Reshaping a minibinder against a Pseudomonas DUF7693 protein

The target is a DUF7693 domain-containing protein from Pseudomonas.

Target sequence: MTPTGETLFLQTNPPTQPRPALSAREVCQILRDAALQTRHLQCLDTRSPVQVDIEGWRLTLDFDGKHLRHCQSCVCPAGREGLFEDWQRYGTDPVSLLSTWELAQIERLLSEGCRST

Starting minibinder: SREFRRIVRELFEILRERMPESQFRKFLRLFREFIRENREYGRGRDREEIEEEILEFLYYYYEKYVLA

The two are predicted to dock like this:
Amino acid sequence: MTPTGETLFLQTNPPTQPRPALSAREVCQILRDAALQTRHLQCLDTRSPVQVDIEGWRLTLDFDGKHLRHCQSCVCPAGREGLFEDWQRYGTDPVSLLSTWELAQIERLLSEGCRST
Amino acid sequence: SREFRRIVRELFEILRERMPESQFRKFLRLFREFIRENREYGRGRDREEIEEEILEFLYYYYEKYVLA
């Protein structure tokens, strides 16, 4: 039994049909999971803005070596994307949704995990 | 309060039963750090507010490991 072949053209579109963007709350939850150590945070790039992986979620974070100011972008494992500029339009920011203690935990993890040597 | 302590005890018993051992040990370490730091932040704060923050911390793990 031979399946019917379809002629497939590789279509190189920019992403013009947006998947639902990541909400600030979704990204905050991933940061919370890292702060509370139910997900592992790994530093990928130590230069500002830093890049981290949280179990398949890739985040670009505005971290100056001591303080985390905001999340510049996030891509989830399924390819959905969130951008700081879009979150700001709605008056939200994933980092601003963290508690003081959660933020301090993330800053400690970044300071320890993104240390330049 | 007595009701707060009962709830906390019950949550710990449930979490110990439901969480993998390695995750439970991490949770205990973080909880102790949270309590220590919360006492420092908690100067001049109402006891009820502190108790709510402790319960929110515990409910995070309950939702993650018991309800999920």
């Amino acid at each position: 039994m031979t399946p019917t072949g379809e002629t497939l053209f590789l279509q190189t579109n920019p992403p013009t049909q947006p998947r639902p963007a990541l909400s600030a709350r979704e990204v905050c939850q991933i940061l919370r999971d890292a702060a509370l150590q139910t997900r592992h945070l790994q530093c990928l790039d130590t230069r500002s803005p830093v890049q981290v992986d949280i179990e398949g979620w890739r985040l670009t974070l505005d971290f100056d070596g001591k303080h985390l100011r905001h999340c510049q972008s996030c891509v989830c494992p399924a390819g959905r994307e969130g951008l700081f500029e879009d979150w700001q339009r709605y008056g939200t920011d994933p980092v601003s949704l963290l508690s003081t203690w959660e933020l301090a935990q993330i800053e400690r993890l970044l300071s320890e995990g993104c240390r330049s040597t | 309060s007595r009701e707060f302590r009962r709830i906390v005890r019950e949550l710990f018993e449930i979490l110990r039963e439901r969480m993998p051992e390695s995750q439970f040990r991490k949770f205990l370490r973080l909880f102790r750090e949270f309590i220590r730091e919360n006492r420092e932040y908690g100067r001049g704060r109402d006891r009820e507010e502190i108790e709510e923050e402790i319960l929110e911390f515990l409910y995070y793990y309950y939702e993650k490991y018991v309800l999920a």

All structures and binding effects here are computational predictions, with no experimental measurements involved.

Does F34E leave predicted binding intact? No, it impairs it severely. F34, on the binder's second helix, rests against the target's W101, and with glutamate there the model cannot place the binder reliably. A charged carboxylate is probably a poor partner for that broad, mostly nonpolar ring. The starting design remains the incumbent, the best so far.

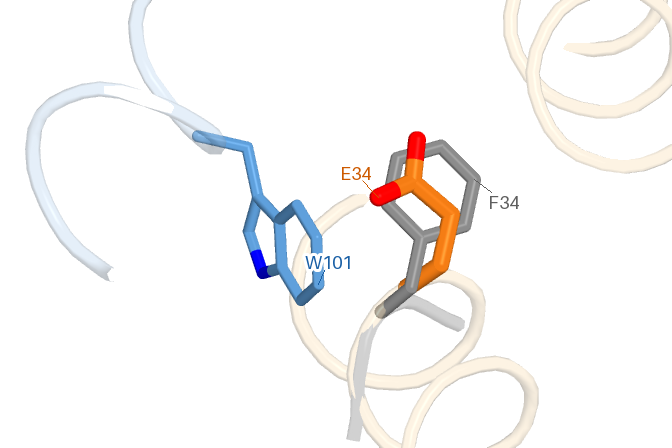
F34E near the target's W101, overlaid on the incumbent's pose, with the old side chain gray, the new one orange and target residues blue. Throughout, dashed lines are the polar contacts of just the one model drawn; the text follows the consensus of the predictions, so the two can differ.

What is the net effect when the incumbent takes Y65N? A loss in predicted binding, so the tyrosine stays. Y65, on the third helix, only grazes the target's T38, and asparagine makes no lasting contact. So faint an interaction hardly explains the loss, though asparagine's low helix propensity may contribute.

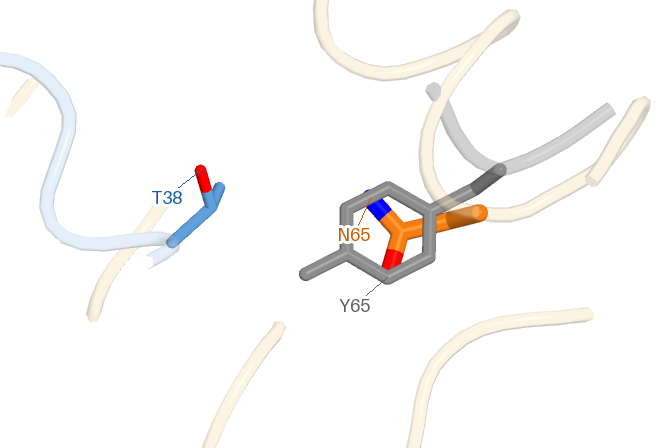
Y65N and the target's T38.

With F34M, would you expect a stronger or weaker binder? Much weaker, the model says. Methionine still lies against the target's W101, but the binder's E37 stops packing on that ring. A new salt bridge from the binder's E33 to the target's R108, and a contact between the binder's Y60 and the target's R32, do not compensate. A flexible chain may support this patch less well than a flat ring.

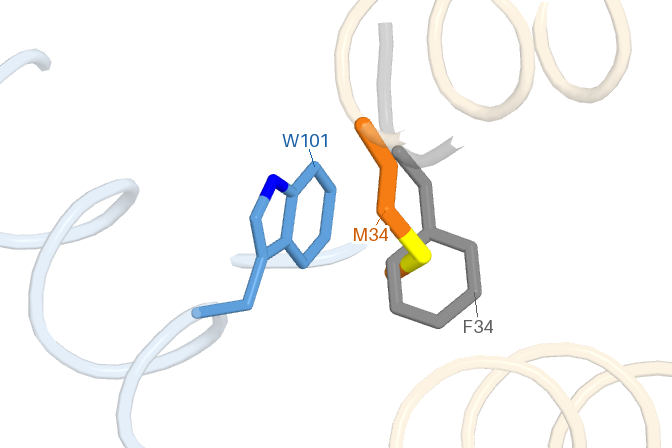
F34M and the target's W101.

If the incumbent acquires L30S, which way does binding move? Sharply downward, by prediction. L30, on the second helix, nestles against the target's L36 and Q37, and the serine mutant has no dependable docked position. Serine is small and polar, so it presumably leaves that leucine without a greasy partner.

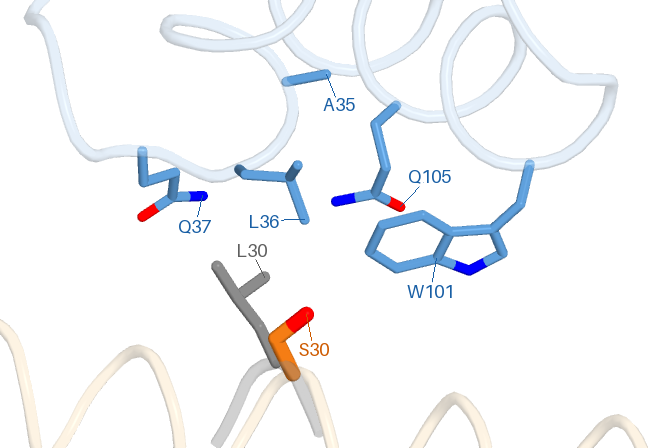
L30S overlaid on the incumbent's pose, near the target's L36, Q37 and W101.

Do R29A, F34M and E37D together preserve modelled binding? No, they impair it, although less than F34M alone. Alanine gives up the hydrogen bond from the binder's R29 to the target's Q37. M34 still meets the target's W101, while D37 keeps the glutamate's hydrogen bond and packing with W101 and its salt bridge to the target's R108. The shorter acid may suit a neighboring methionine, but this mutant cannot separate the effects.

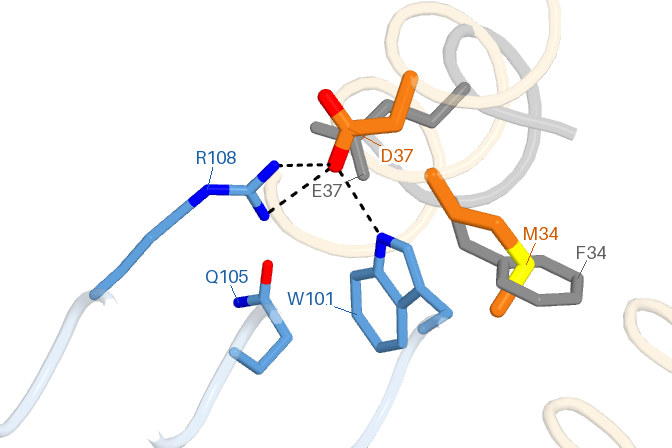
E37D and F34M with the target's W101, Q105 and R108.

What is the net result of combining L30Y, E37Q and K64Q? A heavy predicted loss, with the binder's placement left uncertain. Tyrosine brings a bulky ring to the spot beside the target's L36, and the two glutamines remove the charges that paired the binder's E37 with the target's R108 and its K64 with the target's D33. Any of these could be responsible.

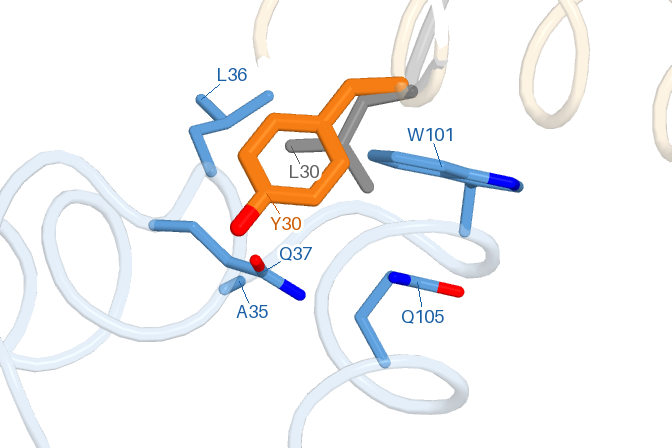
L30Y overlaid on the incumbent's pose, near the target's L36, Q37 and Q105.

Would E37Q, Y61M and Y65T make the binder stronger or weaker? Far weaker, by prediction, and no convincing complex emerges. The salt bridge to the target's R108 again loses its acid. Methionine also cannot reproduce the hydrogen bond from the binder's Y61, on the third helix, to the backbone of the target's L36. Threonine replaces only a marginal contact, but the blame cannot be divided.

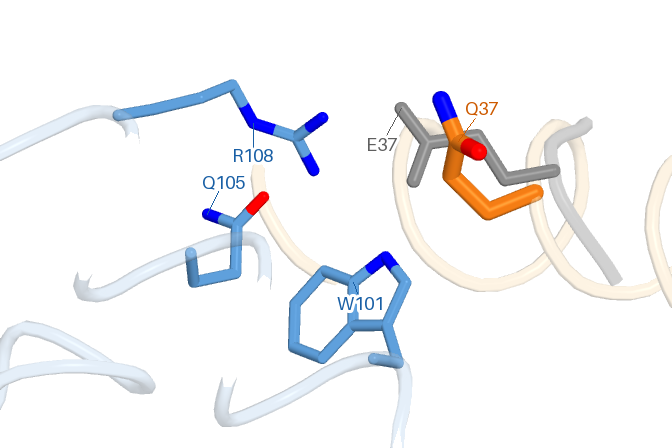
E37Q overlaid on the incumbent's pose, with the target's W101, Q105 and R108.

Suppose the incumbent takes L30A: where does binding go? Steeply down in the model, which finds no trustworthy arrangement of the pair. Alanine is nonpolar and favors helices, yet fares as serine did. This suggests that the position needs enough bulk to reach the target's L36 and Q37.

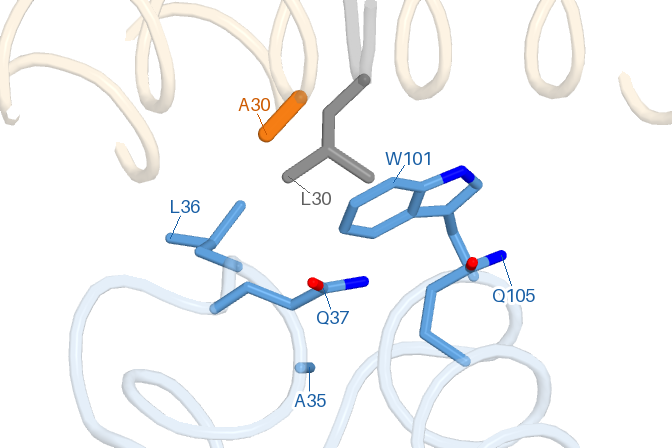
L30A with the target's L36, Q37 and W101.

Does E33Q leave binding intact? Yes, and it is predicted to improve it. The binder's E33, on the second helix, only brushes the target's W101 and Q105, whereas glutamine packs against the first and hydrogen bonds to the second. A neutral amide can both donate and accept hydrogen bonds, and is probably easier to bury beside tryptophan. Although the binder's R29 loses its hydrogen bond to the target's Q37, this mutant becomes the incumbent.

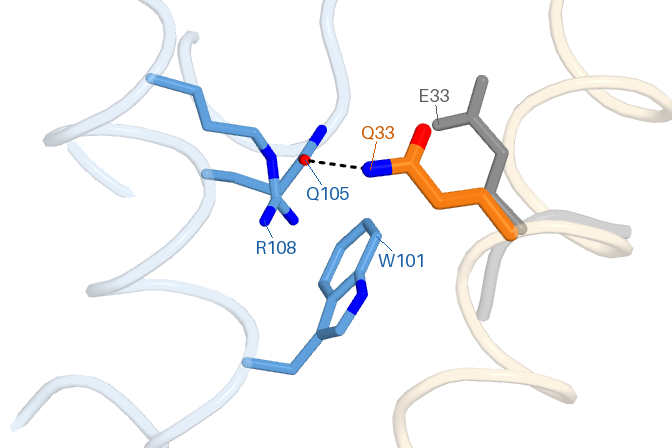
E33Q with the target's W101, Q105 and R108.

What is the net effect of L30T, Q33V and Y65Q on the new incumbent? A large loss in computed binding, with no reliable binding mode. Threonine shortens the side chain facing the target's L36, and valine cannot hydrogen bond to the target's Q105. Both also branch close to the backbone, which helices tend to dislike. Their shares, and that of Y65Q, are unresolved.

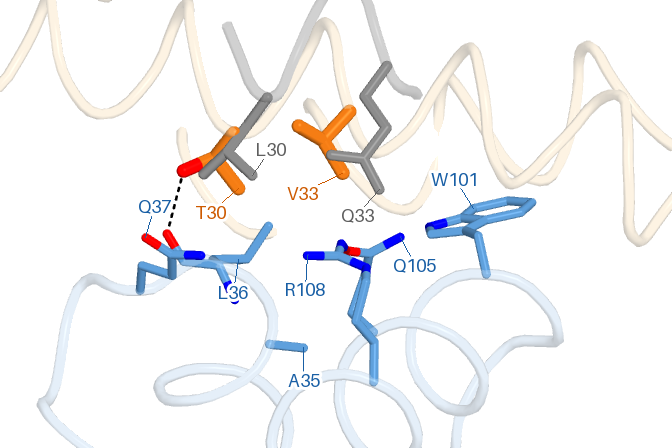
L30T and Q33V with the target's L36, Q37, W101 and Q105.

Is a mutant carrying L30H, E37I and Y61L stronger or weaker? The prediction is much weaker, and the docking is uncertain. Histidine brings polarity to the target's L36, while isoleucine and leucine cannot form the salt bridge to its R108 or the hydrogen bond to its L36 backbone. Nonpolar bulk seems an inadequate replacement for those polar links, though no substitution is isolated.

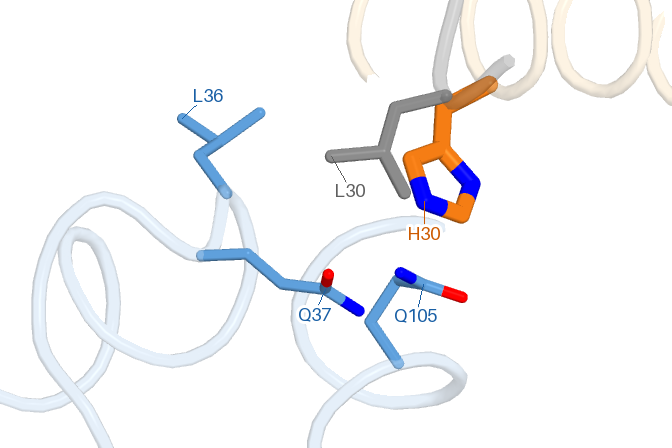
L30H overlaid on the incumbent's pose, near the target's L36, Q37 and Q105.

With Q33 now in the binder, which way does F34M move binding? Far downward again, by prediction. M34 touches the target's W101, and the binder's E53 and K64 gain contacts with the target's W101 and T38, respectively. But the binder's Y60 comes away from packing on the target's D33, and its E37 once more stops packing on W101. That recurrence hints that M34 and E37 fit poorly together.

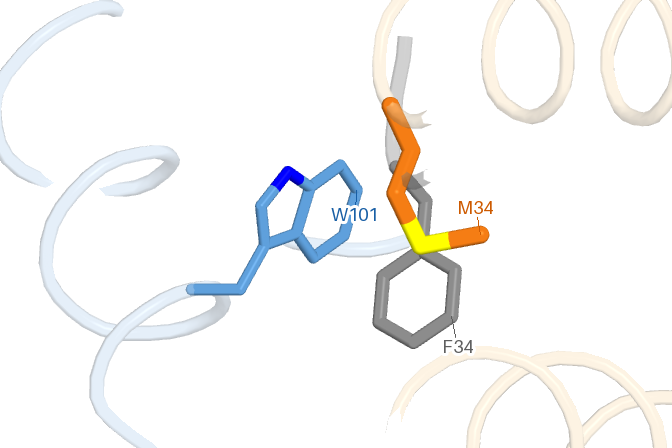
F34M beside the target's W101.

Does binding survive F34M, E37D and Y41M together? It is predicted to suffer, though less than with F34M alone. D37 again keeps all of the glutamate's interactions. Y41, on the binder's second helix, covers the target's T100 and W101, while methionine reaches only W101. The binder's E53 gains a hydrogen bond to the W101 backbone, but the incumbent holds.

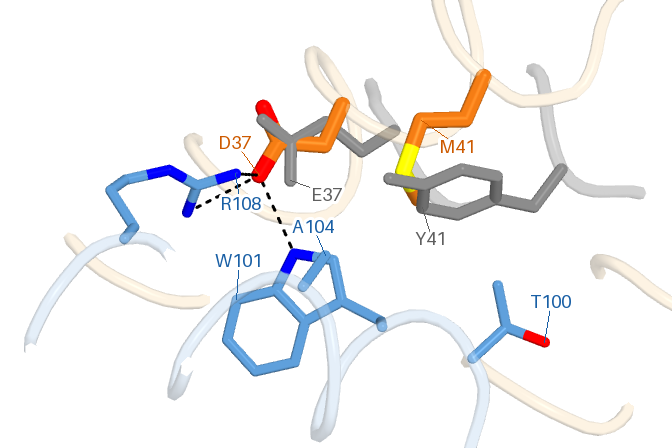
E37D and Y41M with the target's T100, W101 and R108.

What do F34T, Y61K and K64H add up to? A major predicted loss, with no well-defined complex. The substitutions take aromatic rings away from the target's W101 and L36, and replace the lysine paired with its D33 by a mostly uncharged histidine. With both the second and third helices disturbed, no single cause stands out.

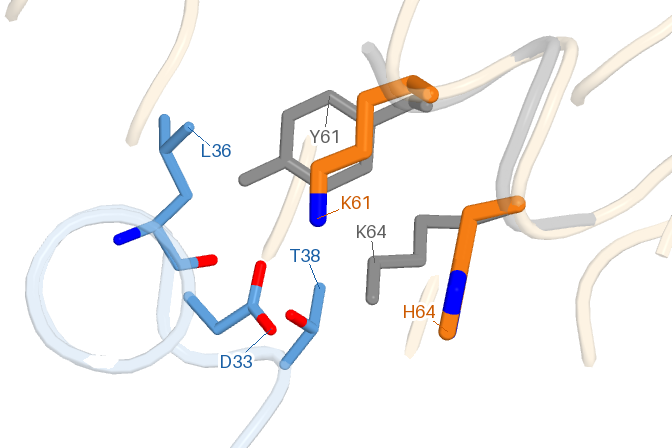
Y61K and K64H overlaid on the incumbent's pose, with the target's D33, L36 and T38.

Would E37K give a stronger or weaker binder? A far weaker one, according to the model. Lysine still leans on the target's W101, but the hydrogen bond to it and the salt bridge to the target's R108 disappear, as does the bond from the binder's Q33 to the target's Q105. A positive charge facing arginine is the likely problem, which argues for an acid here.

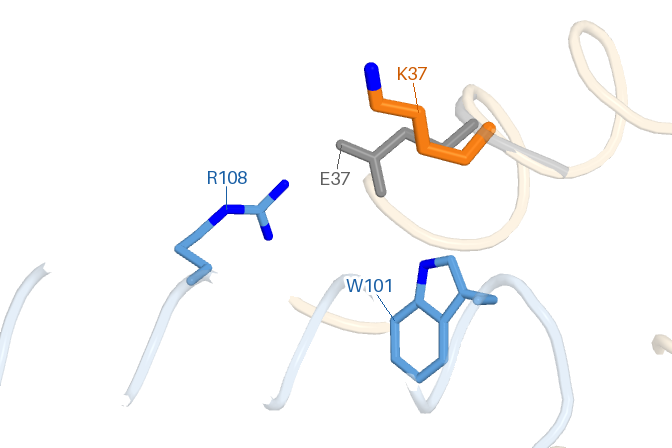
E37K with the target's W101 and R108.

If R29L, Q33M and F57L arrive together, where does binding head? A long way down in the prediction, and the binder finds no settled position. Its R29 was scarcely touching the target's Q37, but methionine forfeits the hydrogen bond to the target's Q105. Leucine also shrinks F57, a third-helix residue spanning the target's L36 and W101. Either of those last two changes is a plausible cause.

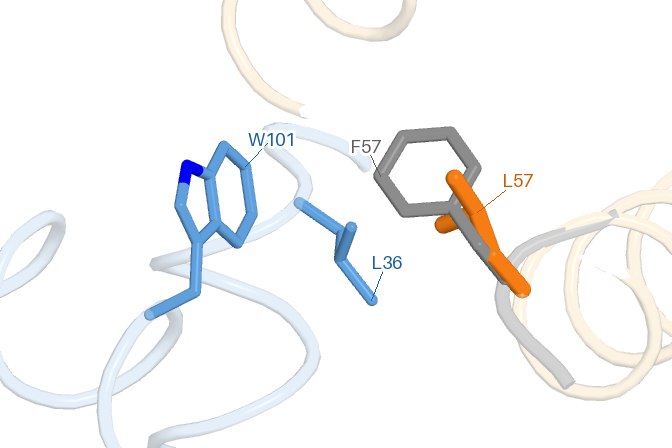
F57L overlaid on the incumbent's pose, with the target's L36 and W101.

Do F34M, E37D and E56R leave binding intact? Yes, and the model has them improving it, making this the incumbent. M34 and D37 keep their predecessors' contacts. E56, on the third helix, had no stable partner, but arginine forms a salt bridge with the target's E102, hydrogen bonds to the backbone of its L97, and packs against its R32, S99 and E102, despite sharing R32's charge. The binder's E53 also engages the target's S99, and its L30 reaches W101. Since F34M and E37D lost ground in other company, the arginine is the likeliest source of the gain, though it is never tested alone.

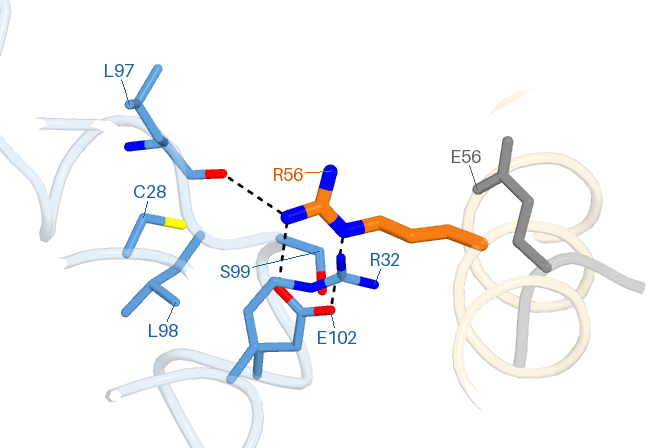
E56R with the target's R32, L97, S99 and E102.

What is the net effect of R29N, F57L and Y60F on this incumbent? A large loss in predicted binding. Asparagine drops the binder's restored hydrogen bond to the target's Q37, and L57 touches the target's L36 but no longer W101. Without its hydroxyl, F60 cannot hydrogen bond to the target's D33 and T38. The binder's Y61 also stops packing on L36, and its K64 loses the salt bridge to D33. These losses probably compound one another.

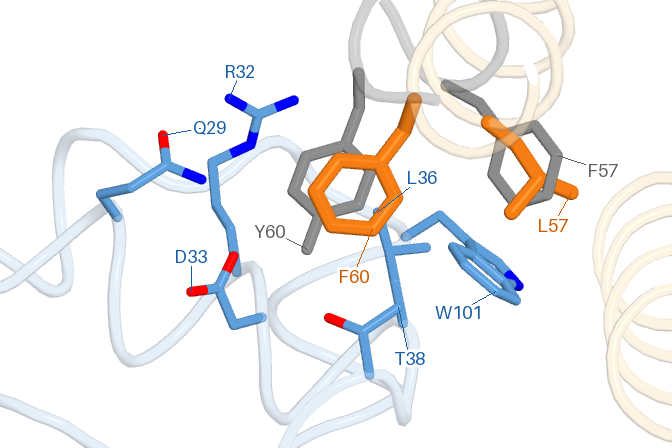
Y60F and F57L with the target's D33, L36, T38 and W101.

The best design overall carries E33Q, F34M, E37D and E56R. It is predicted to bind better than the start, with a confidently modelled interface.

Final sequence: SREFRRIVRELFEILRERMPESQFRKFLRLFRQMIRDNREYGRGRDREEIEEEILRFLYYYYEKYVLA

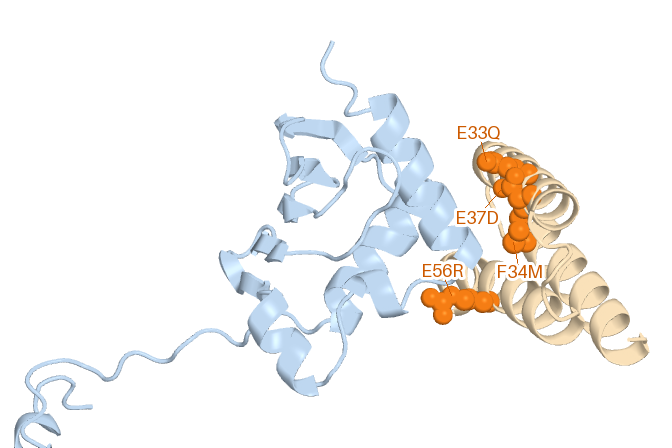
The final complex, with the target pale blue, the binder pale orange and the side chains that differ from the start as orange spheres.

The predictions favor a binder that covers the target's L36 and W101 with sizable nonpolar side chains: leucine at binder position 30, phenylalanine at 57, and phenylalanine or methionine at 34. Methionine comes out ahead only alongside D37 and R56.

Around that core, they favor matched polar partners. Binder position 33 prefers glutamine to glutamate for the target's W101 and Q105, and 37 wants an acid for R108. Arginine at 56 reaches the target's E102 and L97 backbone, while E53 meets its S99. The binder's Y60, Y61 and K64 hold the target's D33, L36 and T38, and R29 bonds to its Q37. These four look worth keeping, although they were changed only in combinations.

The models discourage small side chains at binder position 30, glutamate at 34, F34M on its own, lysine at 37 and asparagine at 65.